# Designing a minibinder against a DUF3224 protein

The target is a DUF3224 domain-containing protein from Burkholderiales.

Target sequence: MNEQLVVVRTMLNWVEQTLSEFGDGRKMTSAVVTYQYEGGFDAVSSVTYSLVYLTPSRALFSGFETTTVASGGLQGALVLRHDGVFENGVATIEAGVVADACSGAFAGLDAAARIEADAGNPMKSTLIIDTRRA

Starting binder sequence: EEEEVIFEGAFMVYLINPYVEDEDIEILVEYLEENPKEAKTLFELMQEGDEEAIEEFLDYLLEEAKKEEEEKR

In silico complex, binder last:
């Protein structure tokens, strides 16, 4: 049996601005994105991304998502690092727990994390933190 | 009253891809980048999750985008 913490993330806001333009659709932007977490716990998270557009429709991005939880008997901070790609209408994100930045219920959490996009709803994704990595 | 959502192309492609044909994506993205109020409305509809309303609005936007492209000969 797998030991997992599972949260559905619904996007609340995405605010992006251009920082530099390199020509031919290439540019660097930054974004602040917020999510509503539901499932294993409820919280509002915030992600700050830096993005590099390679074409108008293809980008690399990375950043940190922070979530402060104070619900359902859980208290603490969860910090994730994201590295991702937008390509062909799909976002693929590699996520990692930043153990030394986590606190409370998430203190010292050394686990694999992944974010899975919802195939039919781009506003939703699932965060899976696998505490029993095979 | 202030605009809270400012999109760039890759995110817009991600957002609309489930609802539109591949050949229509570029014109829609360009239109939405030039029309942030319409982009905000689309985002809000998607938050509500009413697929019929989303598709109807995207059909409207696509027709508006095609009209503008024809006028830019």
């Amino acid at each position: 049996m797998n030991e997992q913490l599972v949260v559905v993330r619904t996007m609340l806001n995405w605010v992006e601005q251009t920082l530099s333009e390199f020509g031919d659709g290439r540019k660097m932007t930054s974004a602040v994105v917020t999510y509503q977490y539901e499932g294993g716990f409820d919280a509002v998270s915030s992600v700050t991304y830096s993005l590099v557009y390679l074409t108008p429709s293809r980008a690399l991005f990375s950043g940190f998502e922070t979530t402060t939880v104070a619900s359902g008997g859980l208290q603490g901070a969860l910090v994730l690092r994201h590295d991702g790609v937008f390509e062909n209408g799909v976002a693929t994100i590699e996520a990692g727990v930043v153990a030394d930045a986590c606190s409370g219920a998430f203190a010292g959490l050394d686990a694999a994390a992944r974010i899975e996009a919802d195939a039919g709803n781009p506003m939703k994704s699932t965060l899976i933190i696998d505490t029993r990595r095979a | 009253e202030e605009e809270e959502v400012i999109f760039e192309g890759a995110f817009m492609v991600y957002l609309i891809n489930p609802y539109v044909e591949d050949e229509d994506i570029e014109i829609l993205v360009e239109y939405l980048e030039e029309n942030p109020k319409e982009a905000k409305t689309l985002f809000e509809l998607m938050q509500e999750g009413d697929e019929e309303a989303i598709e109807e609005f995207l059909d409207y936007l696509l027709e508006e985008a095609k009209k503008e492209e024809e006028e830019k000969r």

All structures and binding outcomes here come from computational prediction, not from measurement.

## The N-terminal loop

The first variant swaps binder Glu8 to Ser. This loop glutamate lies against target Glu16, Lys27 and Tyr53, and forms a salt bridge with the lysine. In predicted binding, the variant about matches the starting design, which remains the baseline, the design to beat. Ser8 has only a hydrogen bond to target Lys27, so the salt bridge appears dispensable.

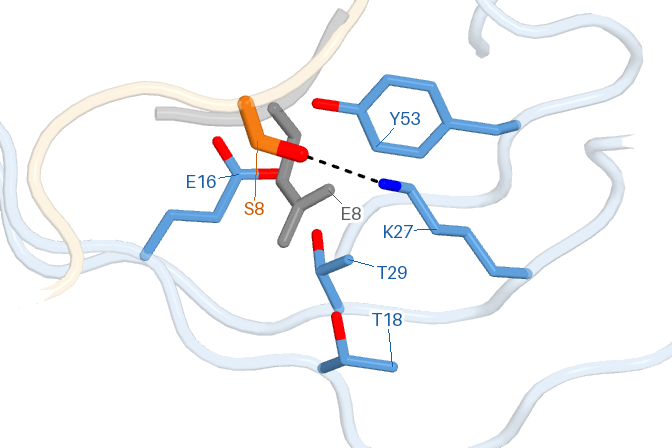
Binder Glu8 to Ser, with the old side chain gray, the new one orange, and target Glu16, Lys27, Tyr53 and their neighbors blue. Only one of the repeated predictions is pictured each time, with dashes for its possible hydrogen bonds; the text counts only contacts that most of the models share.

Next come binder Glu4 to Arg and Ile6 to Val. Glu4 grazes target Val15, while Ile6 lightly touches target Trp14 and Glu16. Against the baseline, this variant roughly ties on predicted affinity and is set aside. Both new residues make the same faint contacts, which may be why reversing a charge and trimming a carbon matter little.

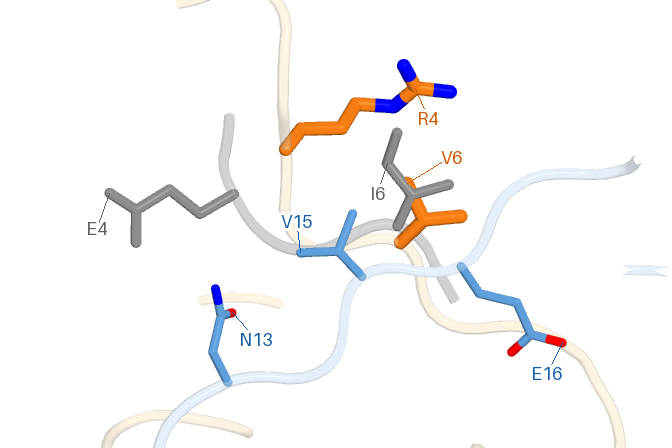
Binder Glu4 to Arg and Ile6 to Val, beside target Asn13, Val15 and Glu16.

Binder Glu4 to Asn is paired with Glu8 to Phe, changing the residue near target Val15 and the one bridging to target Lys27. Put simply, the binder is predicted to stick less tightly, and neither swap is kept. The modelled complex is too uncertain to show new contacts. A bulky ring may suit the charged patch at target Glu16 and Lys27 poorly, though Asn4 could also contribute.

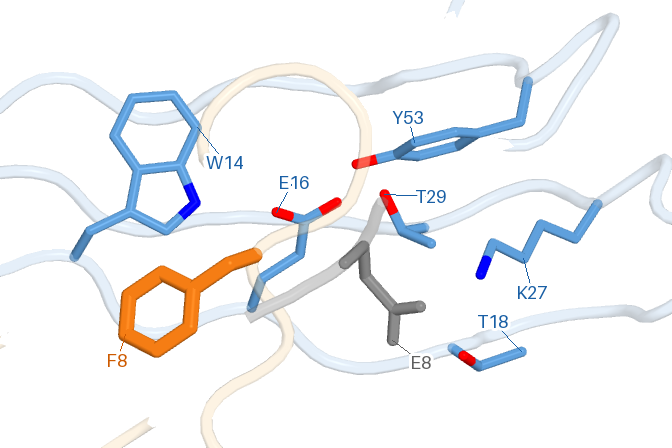
Binder Glu8 to Phe, near target Trp14, Glu16, Lys27 and Tyr53.

Another variant combines binder Glu3 to Pro with Glu8 to Gly. Glu3 has no lasting target contact, and Glu8 sits among target Glu16, Lys27 and Tyr53. The computed verdict is improved binding, and this becomes the baseline.

Pro3 brushes target Asn13, and the Gly8 backbone hydrogen-bonds to target Glu16. Binder Ile6 gains a backbone-to-backbone bond with target Trp14, while binder Phe11 and Gln47 reach target Phe86 and Met123, respectively. Binder Ala10 loses its backbone bond to target Pro56. A stiff proline and a flexible glycine may together let the loop settle along the target's strand, but their effects cannot be separated.

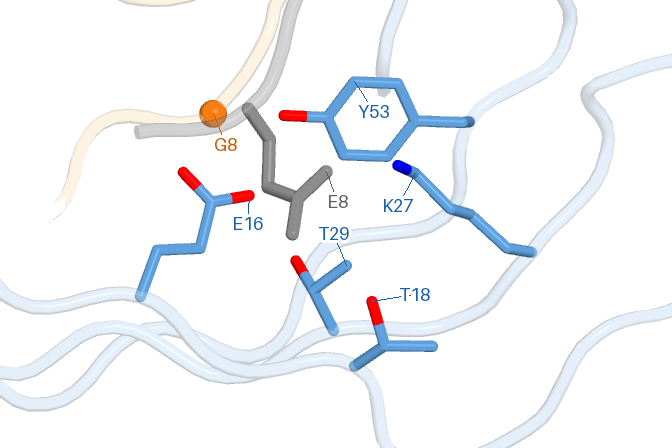
Binder Glu8 to Gly, with target Glu16, Lys27 and Tyr53.

The following swaps are binder Glu2 to Asp and Phe7 to Met. Glu2 makes no consistent contact, and Phe7 only skims target Trp14 and Glu16. With both made, recognition of the target is expected to improve greatly, and the pair is carried forward. Asp2 is still unengaged, and Met7 skims the same residues. Target Met123 gains contact with binder Leu15 and loses it with binder Gln47. These small shifts do not explain so large a gain.

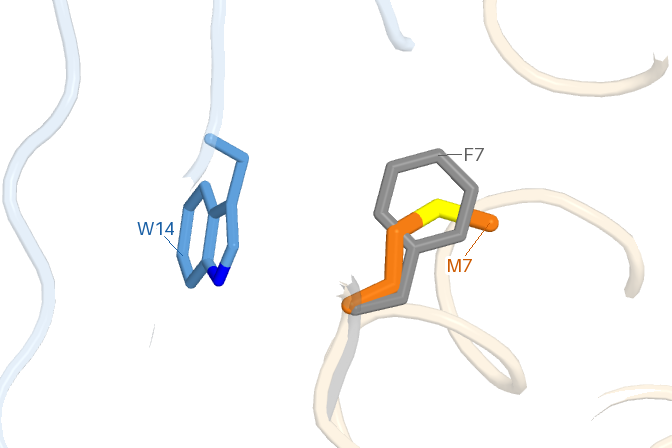
Binder Phe7 to Met, next to target Trp14.

## The faces of helices 1 and 3

Binder Asn17 to Ala shortens a helix 1 residue that rests on target Gly89. Relative to the baseline, the modelled interaction is neither noticeably stronger nor weaker, so Asn17 stays. Alanine hardly reaches Gly89, suggesting that contact with this target loop contributes little.

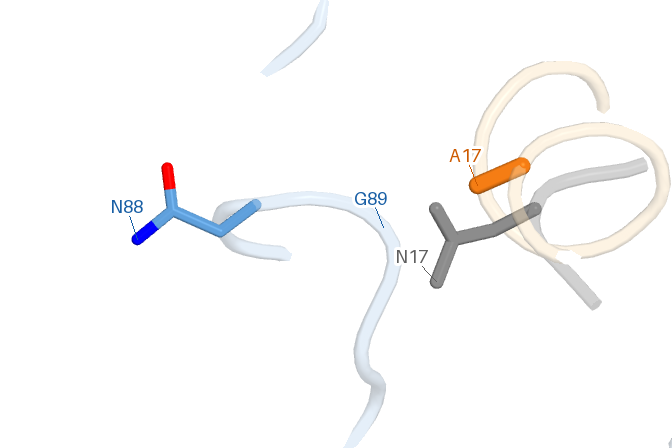
Binder Asn17 to Ala, by target Asn88 and Gly89.

In helix 3, binder Glu44 to Arg replaces a residue with no stable partner on the target. This single swap outperforms the baseline in predicted binding and is adopted. Arg44 hydrogen-bonds to the backbone of target Leu12. The likely reason is that arginine is long and can donate a hydrogen bond to an exposed strand carbonyl, which a charged glutamate cannot.

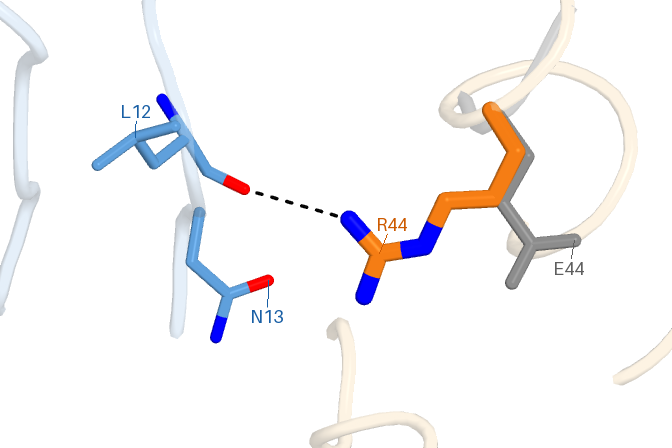
Binder Glu44 to Arg, alongside target Leu12 and Asn13.

Back in helix 1, binder Val13 to Ala trims a side chain in glancing contact with target Ser57 and Gly89. The variant about ties with the baseline on predicted affinity and is not kept. Ala13 touches the same residues just as lightly, and the backbone of binder Ala10 gains a hydrogen bond to target Tyr53. Valine's extra bulk seems to do little here.

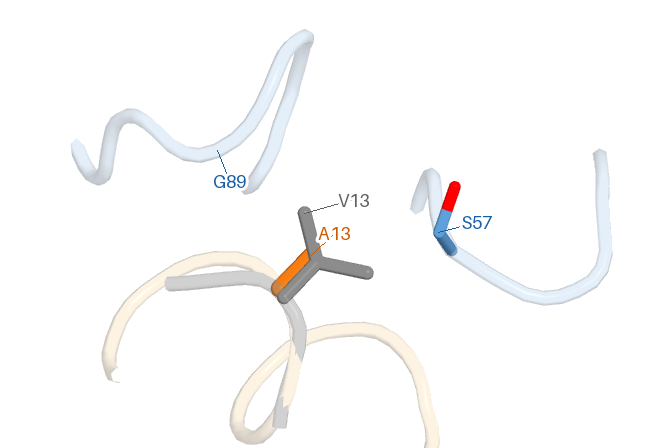
Binder Val13 to Ala, near target Ser57 and Gly89.

Binder Val13 to Ala, again beside target Ser57 and Gly89, now comes with Lys37 to Glu, at a helix 3 position that does not engage the target. The binder is predicted to stick about as before, and the baseline stands. The contacts mirror those of Ala13 alone, and Glu37 finds no partner, so the charge reversal appears neutral.

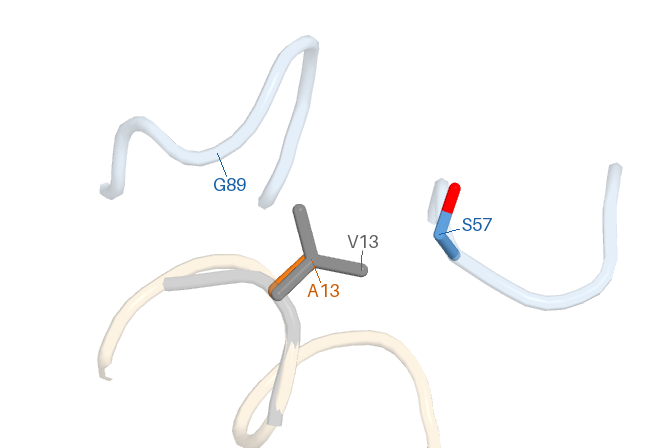
The Val13 to Ala swap of this binder pair, with target Ser57 and Gly89.

## The hydrophobic patch and its surroundings

Binder Ile6 to Val is combined with Leu15 to Ala. By now Ile6 pairs its backbone with target Trp14 and Glu16 and leans on target Val15, while Leu15 in helix 1 covers target Pro122 and Met123. The predicted verdict is steady binding, and the baseline is unchanged.

Val6 preserves the pairing and the Val15 contact, as suits another branched, strand-favoring residue. Ala15 retains only a faint touch on Pro122. Binder Phe11 now meets target Met123, which may compensate. Binder Val13 also settles against target Ser57, and binder Ala10 bonds to target Tyr53.

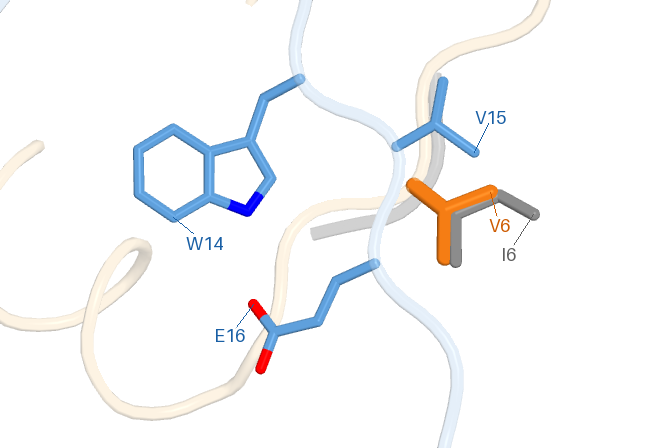
Binder Ile6 to Val, along target Trp14, Val15 and Glu16.

Binder Glu56 to Ala removes a charge from helix 4, at a position without persistent target contact. Recognition is expected to continue essentially unaltered, and the swap is dropped. Ala56 is equally uninvolved, which probably explains the result. The bond from binder Ala10 to target Tyr53 appears again, still without evident benefit.

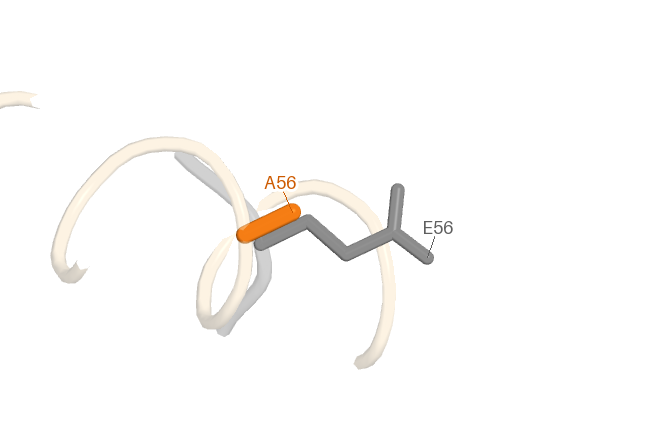
Binder Glu56 to Ala, with no target residue close enough to draw.

Binder Leu15 to Ala next accompanies Phe43 to Trp. Leu15 contacts target Pro122 and Met123, and Phe43 in helix 3 nestles against target Met11, Leu12, Asn13, Trp14 and Met123. The predicted interaction is far weaker than the baseline's, and the variant is discarded. No reliable binding arrangement emerges. Since Ala15 is tolerated alongside Val6, suspicion falls on tryptophan being too large for this site, although it is not tested alone.

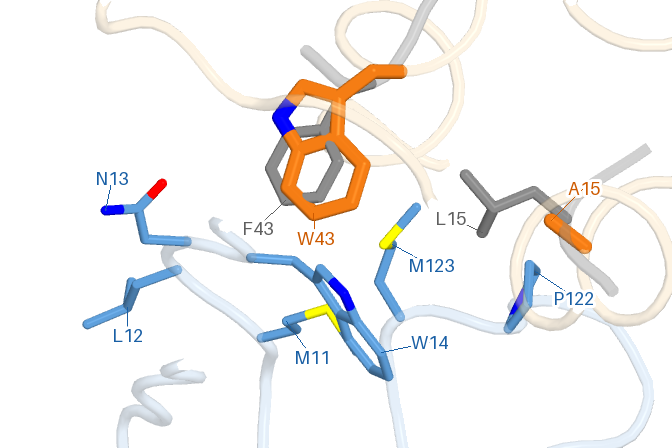
Binder Phe43 to Trp and Leu15 to Ala, with target Met11 through Trp14, Pro122 and Met123.

## The target strand and the Gly89 loop

Binder Gly8 to Glu and Arg44 to Glu restore two starting residues. The Gly8 backbone bonds to target Glu16, and Arg44 bonds to the backbone of target Leu12. In predicted binding, the pair underperforms the baseline by a wide margin and is rejected.

Glu44 loses the Leu12 bond. Glu8 keeps the backbone bond, presses against target Glu16 and regains the salt bridge with target Lys27. Binder Gly9 loses its backbone bond to target Tyr53, and binder Leu15 comes off target Met123. Losing the arginine probably accounts for part of the drop, and crowding two glutamates together may add to it.

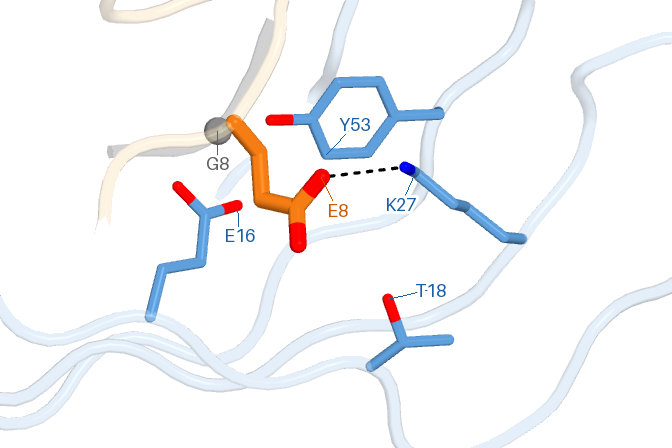
Binder Gly8 to Glu, among target Glu16, Thr18, Lys27 and Tyr53.

Binder Val5 to Asp is made together with Glu51 to Leu. Val5 in the loop grazes target Asn13 and Trp14, and Glu51 in helix 4 just reaches target Gly120. The variant loses heavily on predicted affinity, leaving the baseline in place.

Neither new residue holds a target contact. Binder Glu4 loses its backbone bond to target Asn13, and binder Ile6 loses both its bond to target Trp14 and its contact with target Val15. Aspartate is a poor strand former and may peel the loop away, though a role for Leu51 cannot be excluded.

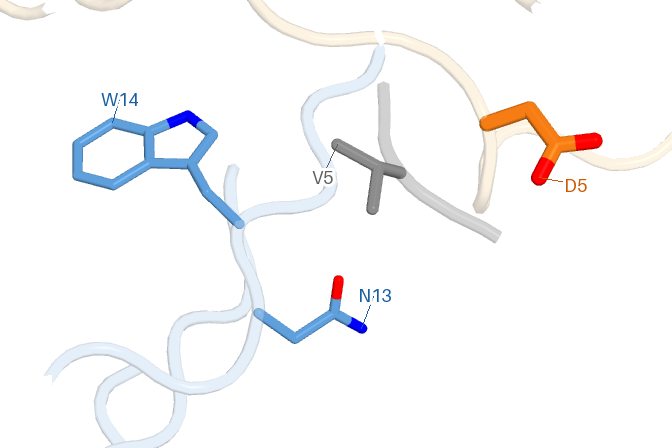
Binder Val5 to Asp, beside target Asn13 and Trp14.

Binder Asn17 to Ala returns on the baseline that carries Arg44, where the asparagine still rests on target Gly89. The binder is predicted to stick much as before, and the swap is not retained. Alanine again loosens the Gly89 contact, while binder Val13 moves against target Ser57. The amide appears unnecessary in either background.

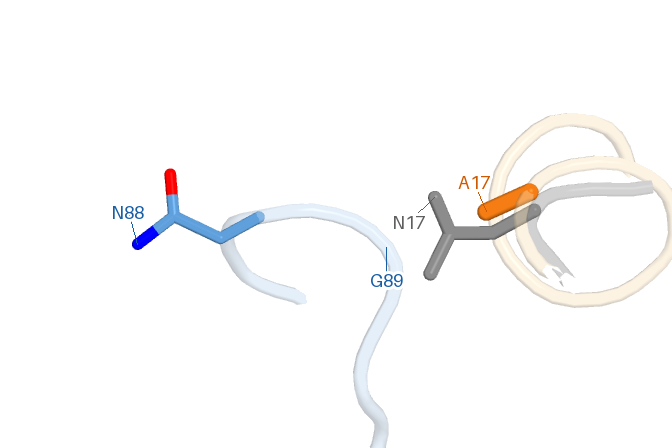
Binder Asn17 to Ala, shown with target Asn88 and Gly89.

Binder Val13 to Asn is paired with Phe43 to Tyr. Val13 lightly touches target Ser57 and Gly89, and Phe43 sits against target Met11 through Trp14 and Met123. The computed verdict is sharply worsened binding, and neither swap is kept.

Asn13 of the binder hydrogen-bonds to the backbone of target Gly89. Tyr43 bonds to the backbone of target Leu12 and Asn13, but of its packing partners only Met123 remains. Binder Arg44 loses its bond to target Leu12, and binder Ile6 leaves target Val15. The added hydroxyl plausibly shifts the ring and competes with the arginine, though the two swaps are not separated.

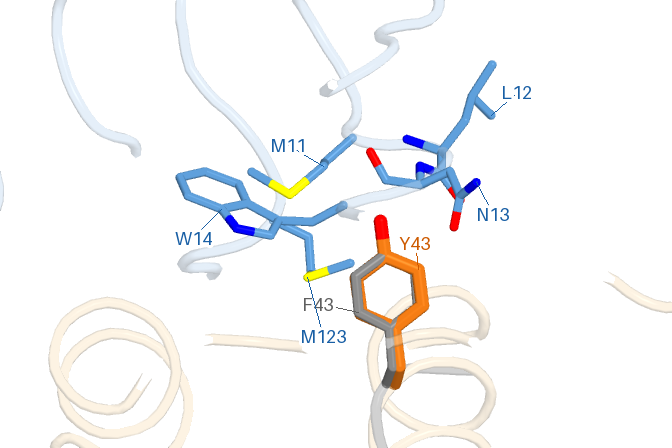
Binder Phe43 to Tyr, with target Met11 through Trp14 and Met123.

## The whole interface

The best design carries Glu2 to Asp, Glu3 to Pro, Phe7 to Met, Glu8 to Gly and Glu44 to Arg. It is predicted to bind far better than the start, and its interface is modelled with confidence.

Final binder sequence: EDPEVIMGGAFMVYLINPYVEDEDIEILVEYLEENPKEAKTLFRLMQEGDEEAIEEFLDYLLEEAKKEEEEKR

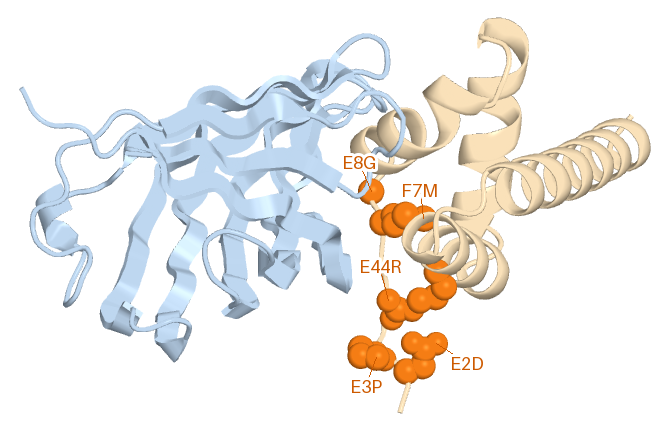
The final complex, with the target pale blue, the binder pale orange and side chains that differ from the start as orange spheres.

The predictions favor a binder that follows the target strand from Met11 to Glu16. Binder positions 4, 6 and 8 bond to it through their backbones, with Ile or Val serving at 6, and Arg44 and Gln47 add bonds from helix 3. Pro3 with Gly8, and Asp2 with Met7, are favored as pairs, and only Arg44 shows a benefit in isolation.

The modelled hydrophobic contact rests on binder Ala10, Phe11, Tyr14, Phe43 and Met46, which together cover target Met11, Trp14, Tyr53, Phe86, Pro122 and Met123. Of these binder positions only 43 is varied, and a plain phenyl ring looks best there. Positions 13, 15, 17 and 56 tolerate alanine.

The paired swaps argue against Trp or Tyr at binder position 43, Asp at 5, and Phe or Glu at 8. On this target, the predictions do not reward a new hydrogen bond or salt bridge that comes at the cost of existing backbone bonds and nonpolar packing.